Reading a minibinder interface mutation by mutation

The starting design was a 66-residue minibinder with two helices, modelled against 2-C-methyl-D-erythritol 2,4-cyclodiphosphate synthase from Burkholderia cenocepacia.

Target sequence: MDFRIGQGYDVHQLVEGRPLIIGGVTIPYERGLLGHSDADVLLHAITDALFGAAALGDIGRHFSDTDAAFKGADSRVLLRACAERVKAAGFTIQNVDSTVIAQAPKLAPHIDGMRANIAADLGLPLERVNVKAKTNEKLGYLGRGEGIEAQAAALLVKQGG

Starting binder: SKEEKLKLYAEQMENHFKQMPELYENMKKLLLAEGFSEEEAKEKAMKMVEKHHKAFMKAMKEEMSR

This is the structural model for those sequences.
Amino acid sequence: MDFRIGQGYDVHQLVEGRPLIIGGVTIPYERGLLGHSDADVLLHAITDALFGAAALGDIGRHFSDTDAAFKGADSRVLLRACAERVKAAGFTIQNVDSTVIAQAPKLAPHIDGMRANIAADLGLPLERVNVKAKTNEKLGYLGRGEGIEAQAAALLVKQGG
Amino acid sequence: SKEEKLKLYAEQMENHFKQMPELYENMKKLLLAEGFSEEEAKEKAMKMVEKHHKAFMKAMKEEMSR
Repeated sequence: MDFRIGQGYDVHQLVEGRPLIIGGVTIPYERGLLGHSDADVLLHAITDALFGAAALGDIGRHFSDTDAAFKGADSRVLLRACAERVKAAGFTIQNVDSTVIAQAPKLAPHIDGMRANIAADLGLPLERVNVKAKTNEKLGYLGRGEGIEAQAAALLVKQGG
Repeated sequence: SKEEKLKLYAEQMENHFKQMPELYENMKKLLLAEGFSEEEAKEKAMKMVEKHHKAFMKAMKEEMSR
């Protein structure tokens, strides 16, 4: 089997006046993530992991933040477009694992909703999508609540291999 | 400000309610693909959406009491 692994990383600043959206789930909080899109840090990391595993570059190469077509874009639309491009390149998506690092708010109650969104967008059963949440133990800018980080890993199989 | 926070919370509430029908349909679709019957998929999807909604409302109540 021709296995391909990719990883993704993203971080966004927490600011007042924006809704907090992670994994496509709106999460009640007094601050949200700053960015040109809806700033969904988890979906961006997963998108990067998928492009990386397929050797198709990264999210910025495919969905430029200077392109007016993507201003304010729903990151789930970008994730689905990414999945289409990865599959068109001859890959099948096997599984996705991920970690979100946020000092606040608590993410655990929202994880199953995130998994459902990701699984639906990628065409995977729920058992092949995992999301883990943790704090940064009050260390650094993540521990001070200045931002939220996400990391992702994706496994693909190239068809015909 | 307090006014800005209330506006944000109202926006979050609106987004949550707009997302719930899609979440139900996606969960049902995933369950059908896993081999559940139509009746089982509908029941399970509704329970998952209800759990999701309860988690949102609990988190919202906690934010509004801060």

Both helices met the target loop running from Gly17 to Arg31. Binder Gln12 and Asn15 lay against target Thr26, while binder Phe56, Ala59, Met60 and Glu63 gathered around target Pro28. Farther along the first helix, binder Asn26, Met27 and Leu30 covered a target helix bearing Ala116, Ala119 and Ala120.

All structures and effects on binding here were computed with a model, not measured. Each step was made from the best design so far and compared with it.

1. The pair p.Gln12Met and p.Phe17Met was predicted to be harmless but no help, so the starting design stayed. Binder Met12 exchanged hydrogen bonds to the backbone of target Ile27 and Tyr29 for nonpolar contact with target Pro19 and Pro28, perhaps an even trade. Position 17 had no lasting target contact either way.

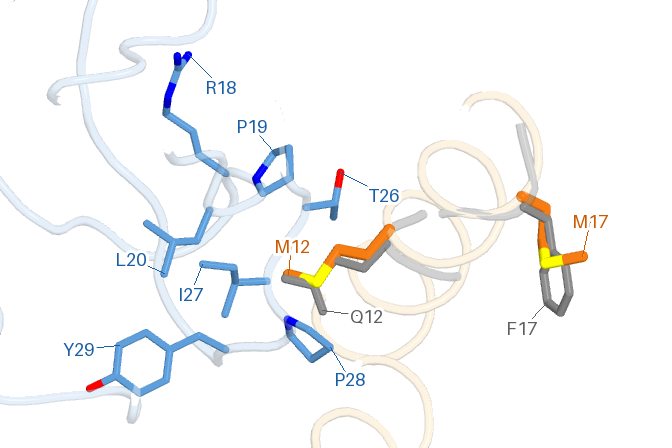
The mutations p.Gln12Met and p.Phe17Met with target Pro19, Thr26 and Pro28, showing old side chains in gray, new ones in orange and target residues in blue. In every panel, a dashed line is a polar contact in that particular model; the text counts only contacts that most of the models share.

2. Together, p.Leu30Val and p.Phe56Trp were superior by the score and were carried forward. The smaller binder Val30 kept target Ala119 and touched Ala120 in place of Leu126. Binder Trp56 stayed on target Pro28, reached His110 and hydrogen-bonded to the Thr26 backbone. Either mutation could have supplied the gain.

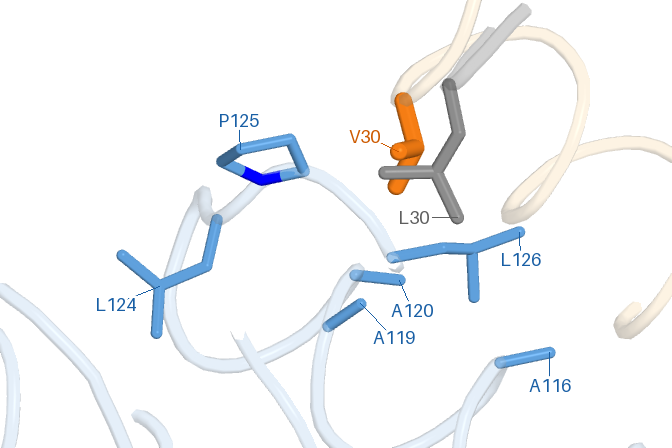
The mutation p.Leu30Val with target Ala119, Ala120 and Leu126.

3. On its own, p.Gln19Glu was predicted to be helpful, and it joined the best design so far. Binder Glu19 kept glutamine's hydrogen bonds to target Thr26, gave up the one to Gly24, and settled against Val25 and Thr26. A carboxylate may be the better acceptor for the threonine's hydroxyl and backbone NH.

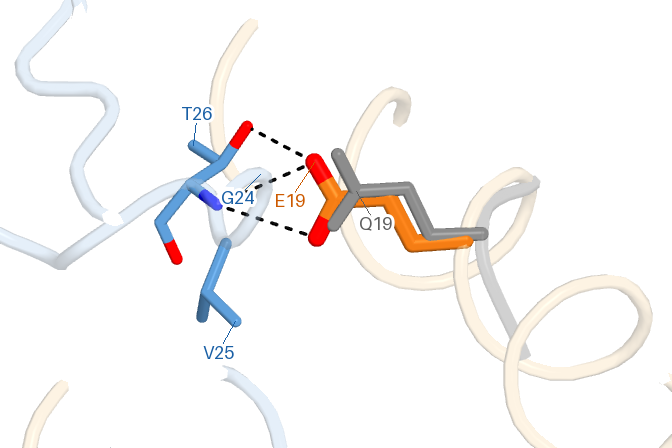
The mutation p.Gln19Glu with target Gly24, Val25 and Thr26.

4. With p.Lys5Val and p.Tyr9Gln, the score hardly moved, and neither was kept. Binder position 5 lost its salt bridge to target Glu30, and position 9 its faint contact with target Tyr29 and Glu30. These contacts near the binder's tip apparently mattered little.

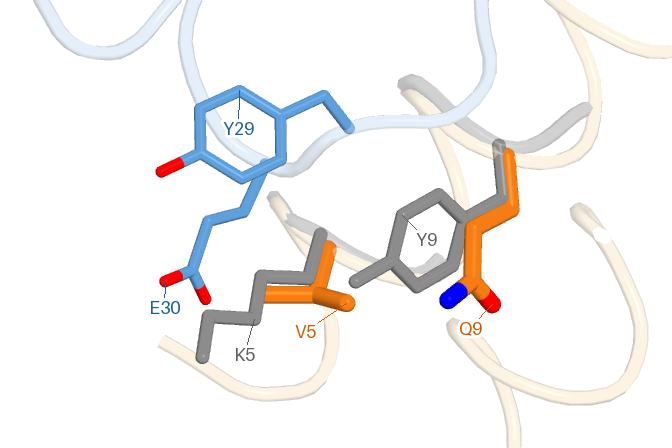
The mutations p.Lys5Val and p.Tyr9Gln with target Tyr29 and Glu30.

5. Combining p.Glu11Gln with the reversion p.Trp56Phe was predicted to be helpful, and both were kept. Binder Gln11 reached target Pro19, where glutamate had made no stable contact. Binder Phe56 lost tryptophan's hydrogen bond but still rested on target Pro28. That bond seemed dispensable, though the two mutations' effects could not be separated.

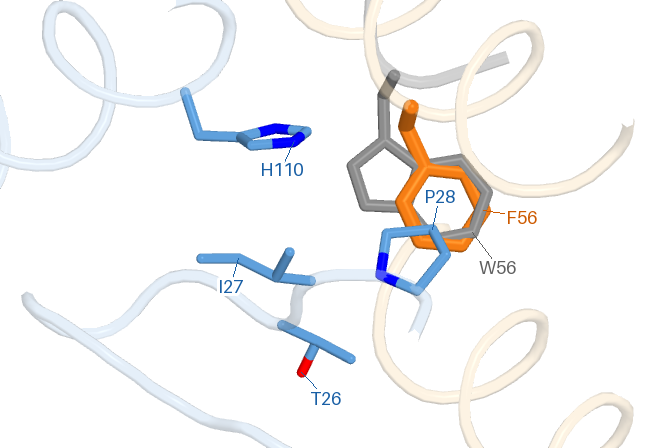
The mutation p.Trp56Phe with target Thr26, Pro28 and His110.

6. The reversion p.Val30Leu was neutral by the score, so valine stayed. Binder Leu30 touched target Ala119 and Leu126 but not Ala120 or Pro125, which valine had also reached. This nonpolar patch seemed to accept either side chain.

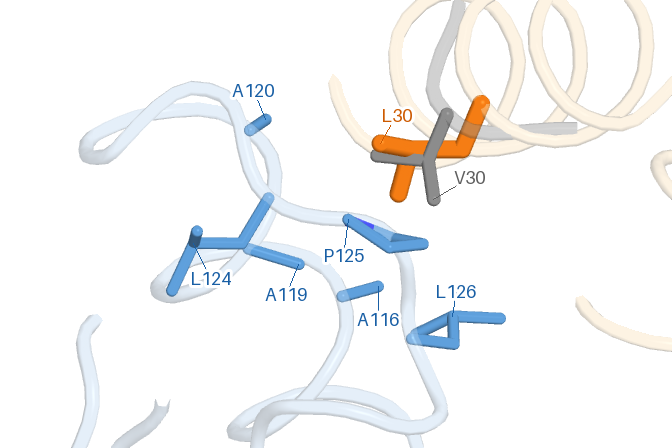
The mutation p.Val30Leu with target Ala119, Ala120, Pro125 and Leu126.

7. The design with p.Gln12Met and p.Glu34Lys was far inferior by the score and was dropped. Binder Met12 lost the hydrogen bond to the backbone of target Tyr29. Binder Lys34 gave up both glutamate's contact with target Pro125 and its bond to the Leu126 backbone. The first helix thus lost polar anchors near both ends.

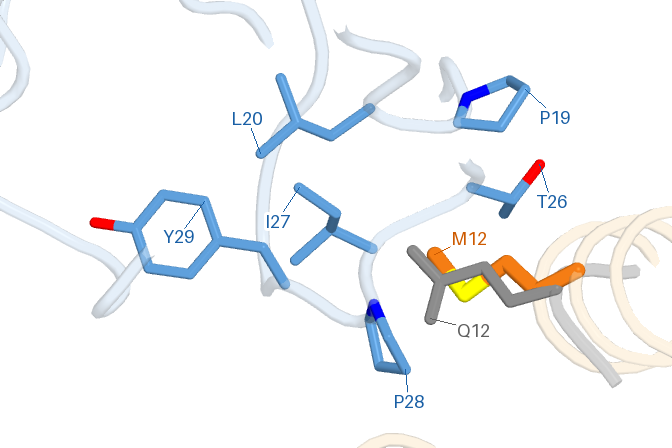
The mutation p.Gln12Met with target Pro19, Thr26 and Tyr29.

8. Pairing p.Val30Leu with p.Glu34Lys was predicted to be harmless, without displacing the best design so far. Binder Leu30 covered most of valine's patch, while Lys34 lost the backbone bond and only grazed target Glu127. Both mutations from step 7 had now been tolerated in other company, suggesting that the trouble there lay in losing both anchors at once.

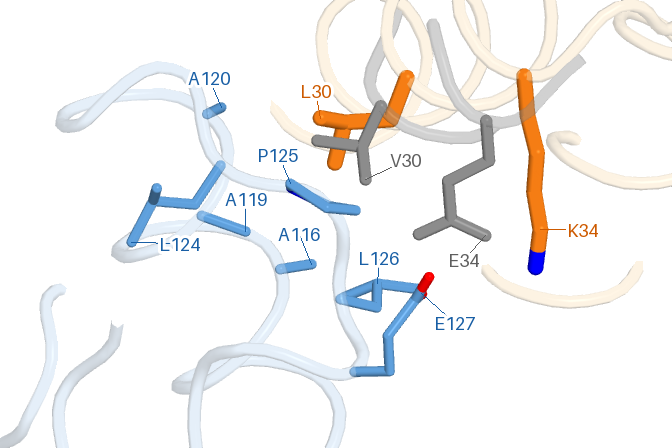
The mutations p.Val30Leu and p.Glu34Lys with target Ala119, Ala120, Leu126 and Glu127.

9. The single mutation p.Phe56Leu was predicted to be very harmful. Binder Leu56 still met target Pro28 and even reached His110, but binder Leu8 and Gln11 both came away from target Pro19. Aromatic rings stack well on proline, which may explain why phenylalanine and tryptophan served here and leucine did not.

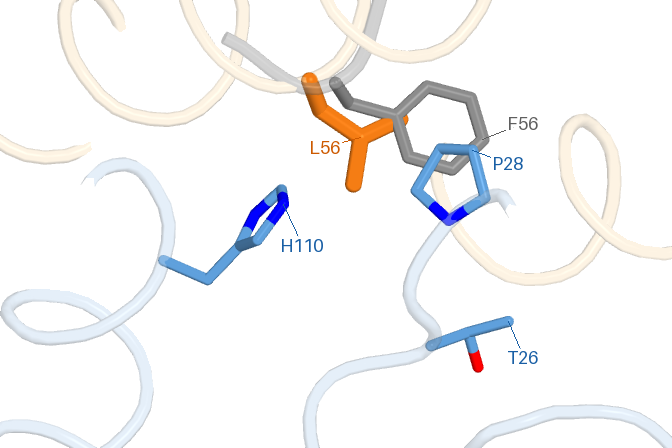
The mutation p.Phe56Leu with target Thr26, Pro28 and His110.

10. Introducing p.Glu19Tyr and p.Lys51Arg made the design far inferior by the score. Binder Tyr19 left target Val25 and Thr26 for a hydrogen bond to Asn117, while binder Arg51 turned a marginal contact with target Asp112 into a salt bridge. Losing glutamate's hold on the loop was the likelier cause, although it was not isolated.

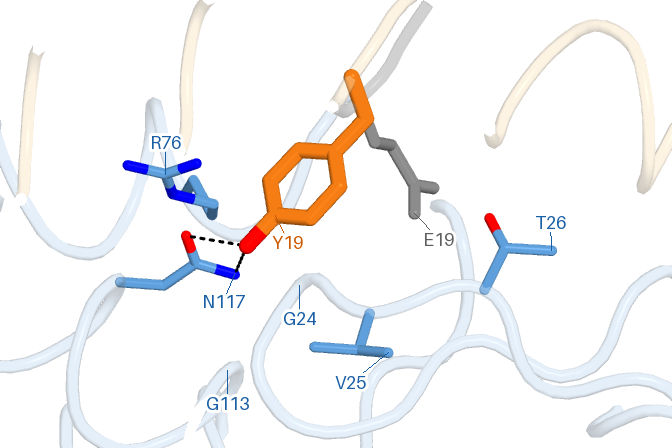
The mutation p.Glu19Tyr with target Val25, Thr26 and Asn117.

11. The reversion p.Glu19Gln was predicted to be harmful. Binder Gln19 bonded to the backbone of target Gly24 and the side chain of Thr26, but lost the Thr26 backbone bond and the close fit against Val25. As in step 3, the carboxylate was favored over the similarly sized amide.

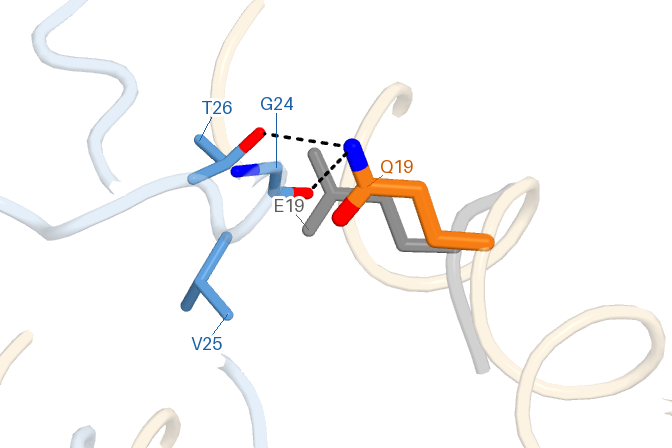
The mutation p.Glu19Gln with target Gly24, Val25 and Thr26.

12. The score was about level after p.Ala59Leu and p.Glu63Val, so neither was adopted. Binder Leu59 kept target Pro28 and added Pro105. Binder Val63 stayed against the loop, shedding both a bond to the backbone of target Glu30 and a negative charge near that residue, changes that may have offset each other.

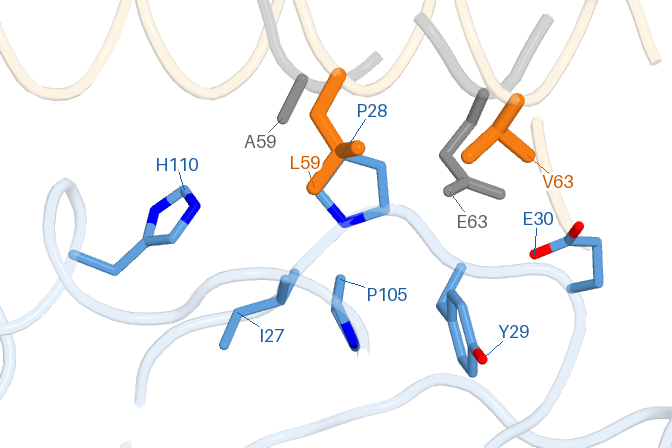
The mutations p.Ala59Leu and p.Glu63Val with target Pro28, Glu30 and Pro105.

13. Together, p.Met60Lys and p.Glu63Ser were inferior by the score. Binder Lys60 still lay against target Pro28, but the short Ser63 lost target Pro28, Tyr29 and the bond to the Glu30 backbone. A thinner, less hydrophobic cover over the proline may have been the cost.

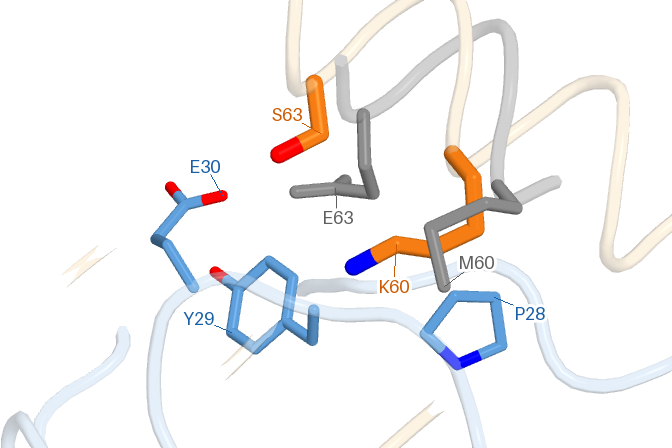
The mutations p.Met60Lys and p.Glu63Ser with target Pro28, Tyr29 and Glu30.

14. By itself, p.Leu23Gln was predicted to be harmful. Binder Leu23 had rested on target Gly113, whereas glutamine hydrogen-bonded to that residue's backbone and to target Asn117. Meanwhile, binder Glu19 lost its snug fit against target Val25 and Thr26. The new bonds apparently did not repay the lost packing.

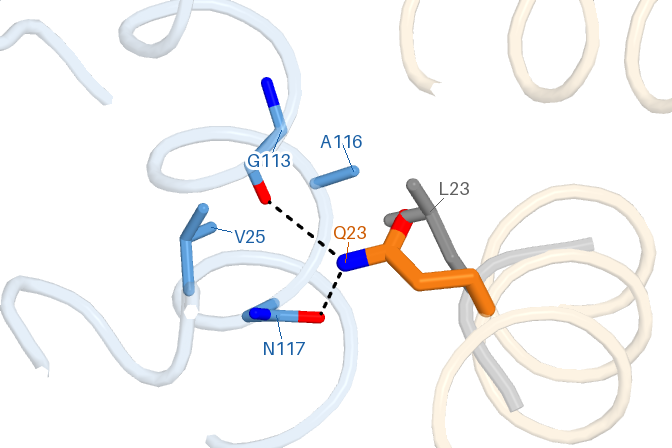
The mutation p.Leu23Gln with target Val25, Gly113 and Asn117.

15. The combination of p.Asn26Glu and p.Ala55Tyr was predicted to be very harmful. Binder Asn26 had bonded to target Asn117 and touched Ala120, and binder Ala55 had sat against target Pro109. The mutant could not be placed reliably, so its contacts explained nothing. Crowding by tyrosine and an ill-suited charge were both possible.

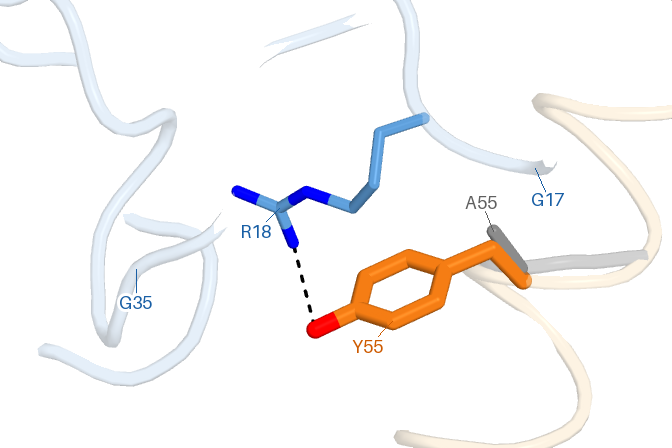
The mutation p.Ala55Tyr, with the old binder laid onto the new pose and target Gly17, Arg18 and Gly35 drawn.

16. A design carrying p.Asn15Thr and p.Val30Leu came out inferior by the score. Binder Thr15 only brushed target Thr26, where asparagine had fitted closely, and binder Leu30 kept valine's contacts except target Pro125. Because leucine alone had been neutral in step 6, threonine was the likelier cause.

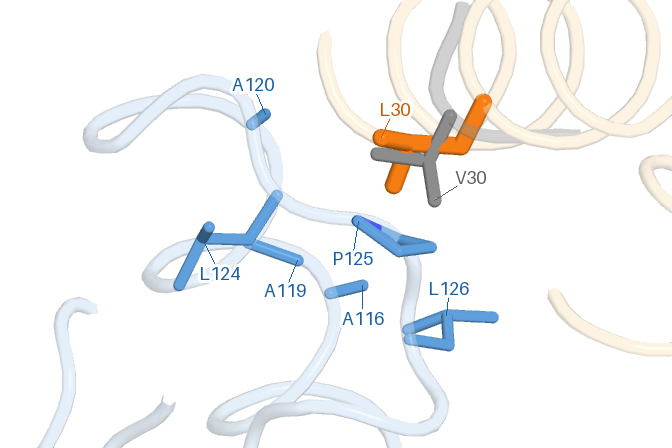
The mutation p.Val30Leu with target Ala119, Ala120, Pro125 and Leu126.

17. The pair p.Lys51Arg and p.Glu63Val was predicted to be slightly helpful and was carried forward. Binder Arg51 lost lysine's faint contact with target Asp112. Binder Val63 retained only target Pro28, but removed the negative charge beside target Glu30. Less repulsion may have helped, though neither mutation was tested alone and Val63 had brought no net gain in step 12.

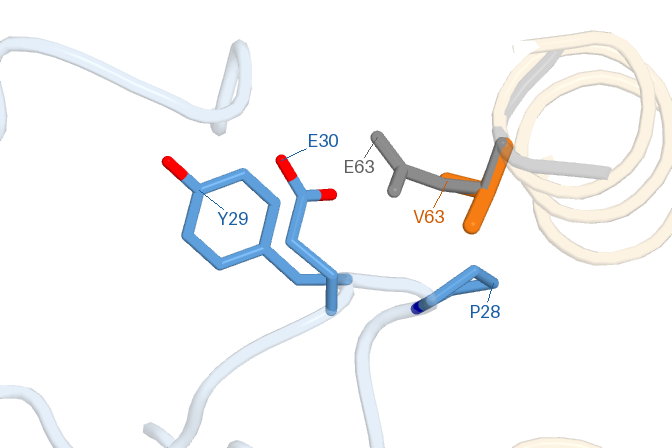
The mutation p.Glu63Val with target Pro28, Tyr29 and Glu30.

18. Adding p.Leu8Glu and p.Met27Val was predicted to be harmless but no improvement, and neither was kept. Binder Leu8 had lain against target Arg18, Pro19 and Glu30, and binder Met27 against target Ala116 and Leu126. Their replacements made only glancing contact. Gains elsewhere, including a salt bridge from binder Arg51 to target Asp112, may have compensated.

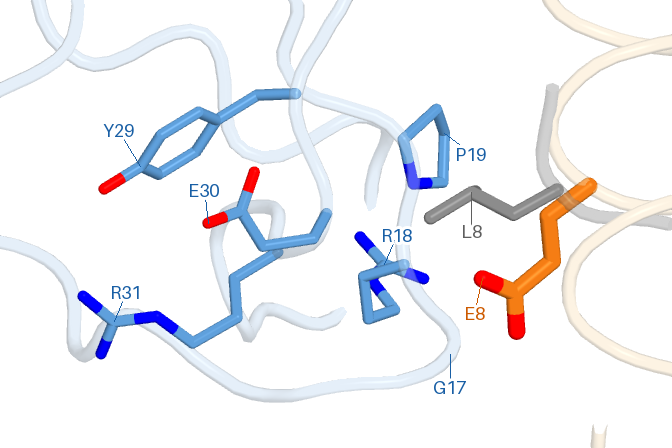
The mutation p.Leu8Glu with target Gly17, Arg18, Pro19 and Glu30.

The best design overall came from step 17. It was far superior to the start by the score, had a confidently predicted interface, and carried p.Glu11Gln, p.Gln19Glu, p.Leu30Val, p.Lys51Arg and p.Glu63Val.

Final binder: SKEEKLKLYAQQMENHFKEMPELYENMKKVLLAEGFSEEEAKEKAMKMVERHHKAFMKAMKEVMSR

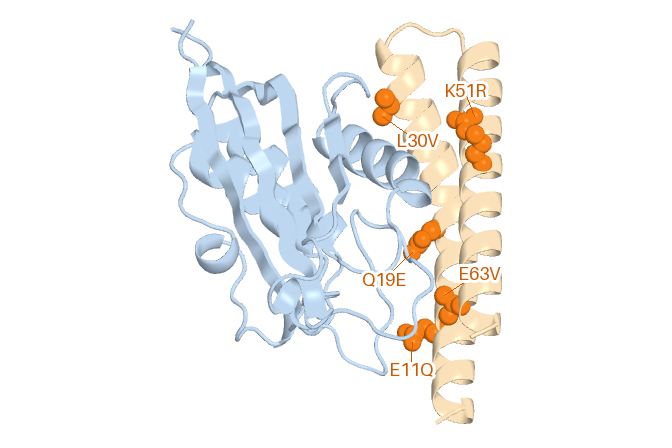
The whole final complex, with the target in pale blue, the binder in pale orange and side chains that differ from the start as orange spheres.

Against this target, the predictions favored a binder that gripped the loop around target Thr26 and Pro28 in two ways. Target Thr26 called for polar partners, most clearly glutamate at binder position 19 and probably asparagine at 15. Target Pro28 called for an aromatic ring at binder position 56, with largely nonpolar neighbors at 59, 60 and 63. Along the target helix, the predictions favored leucine at binder position 23 and accepted valine or leucine at 30. Binder Gln12 and Glu34 added hydrogen bonds to the target backbone, and keeping at least one of the two appeared important.

The clearest things to avoid in the binder were leucine at 56 and glutamine at 19 or 23. Tyr19, Thr15, Lys60 with Ser63, and Glu26 with Tyr55 were also disfavored, though only in paired mutations. Binder positions 5, 8, 9 and 27 were more forgiving. A new hydrogen bond or salt bridge did not improve predicted binding when it came with a looser fit against the target loop.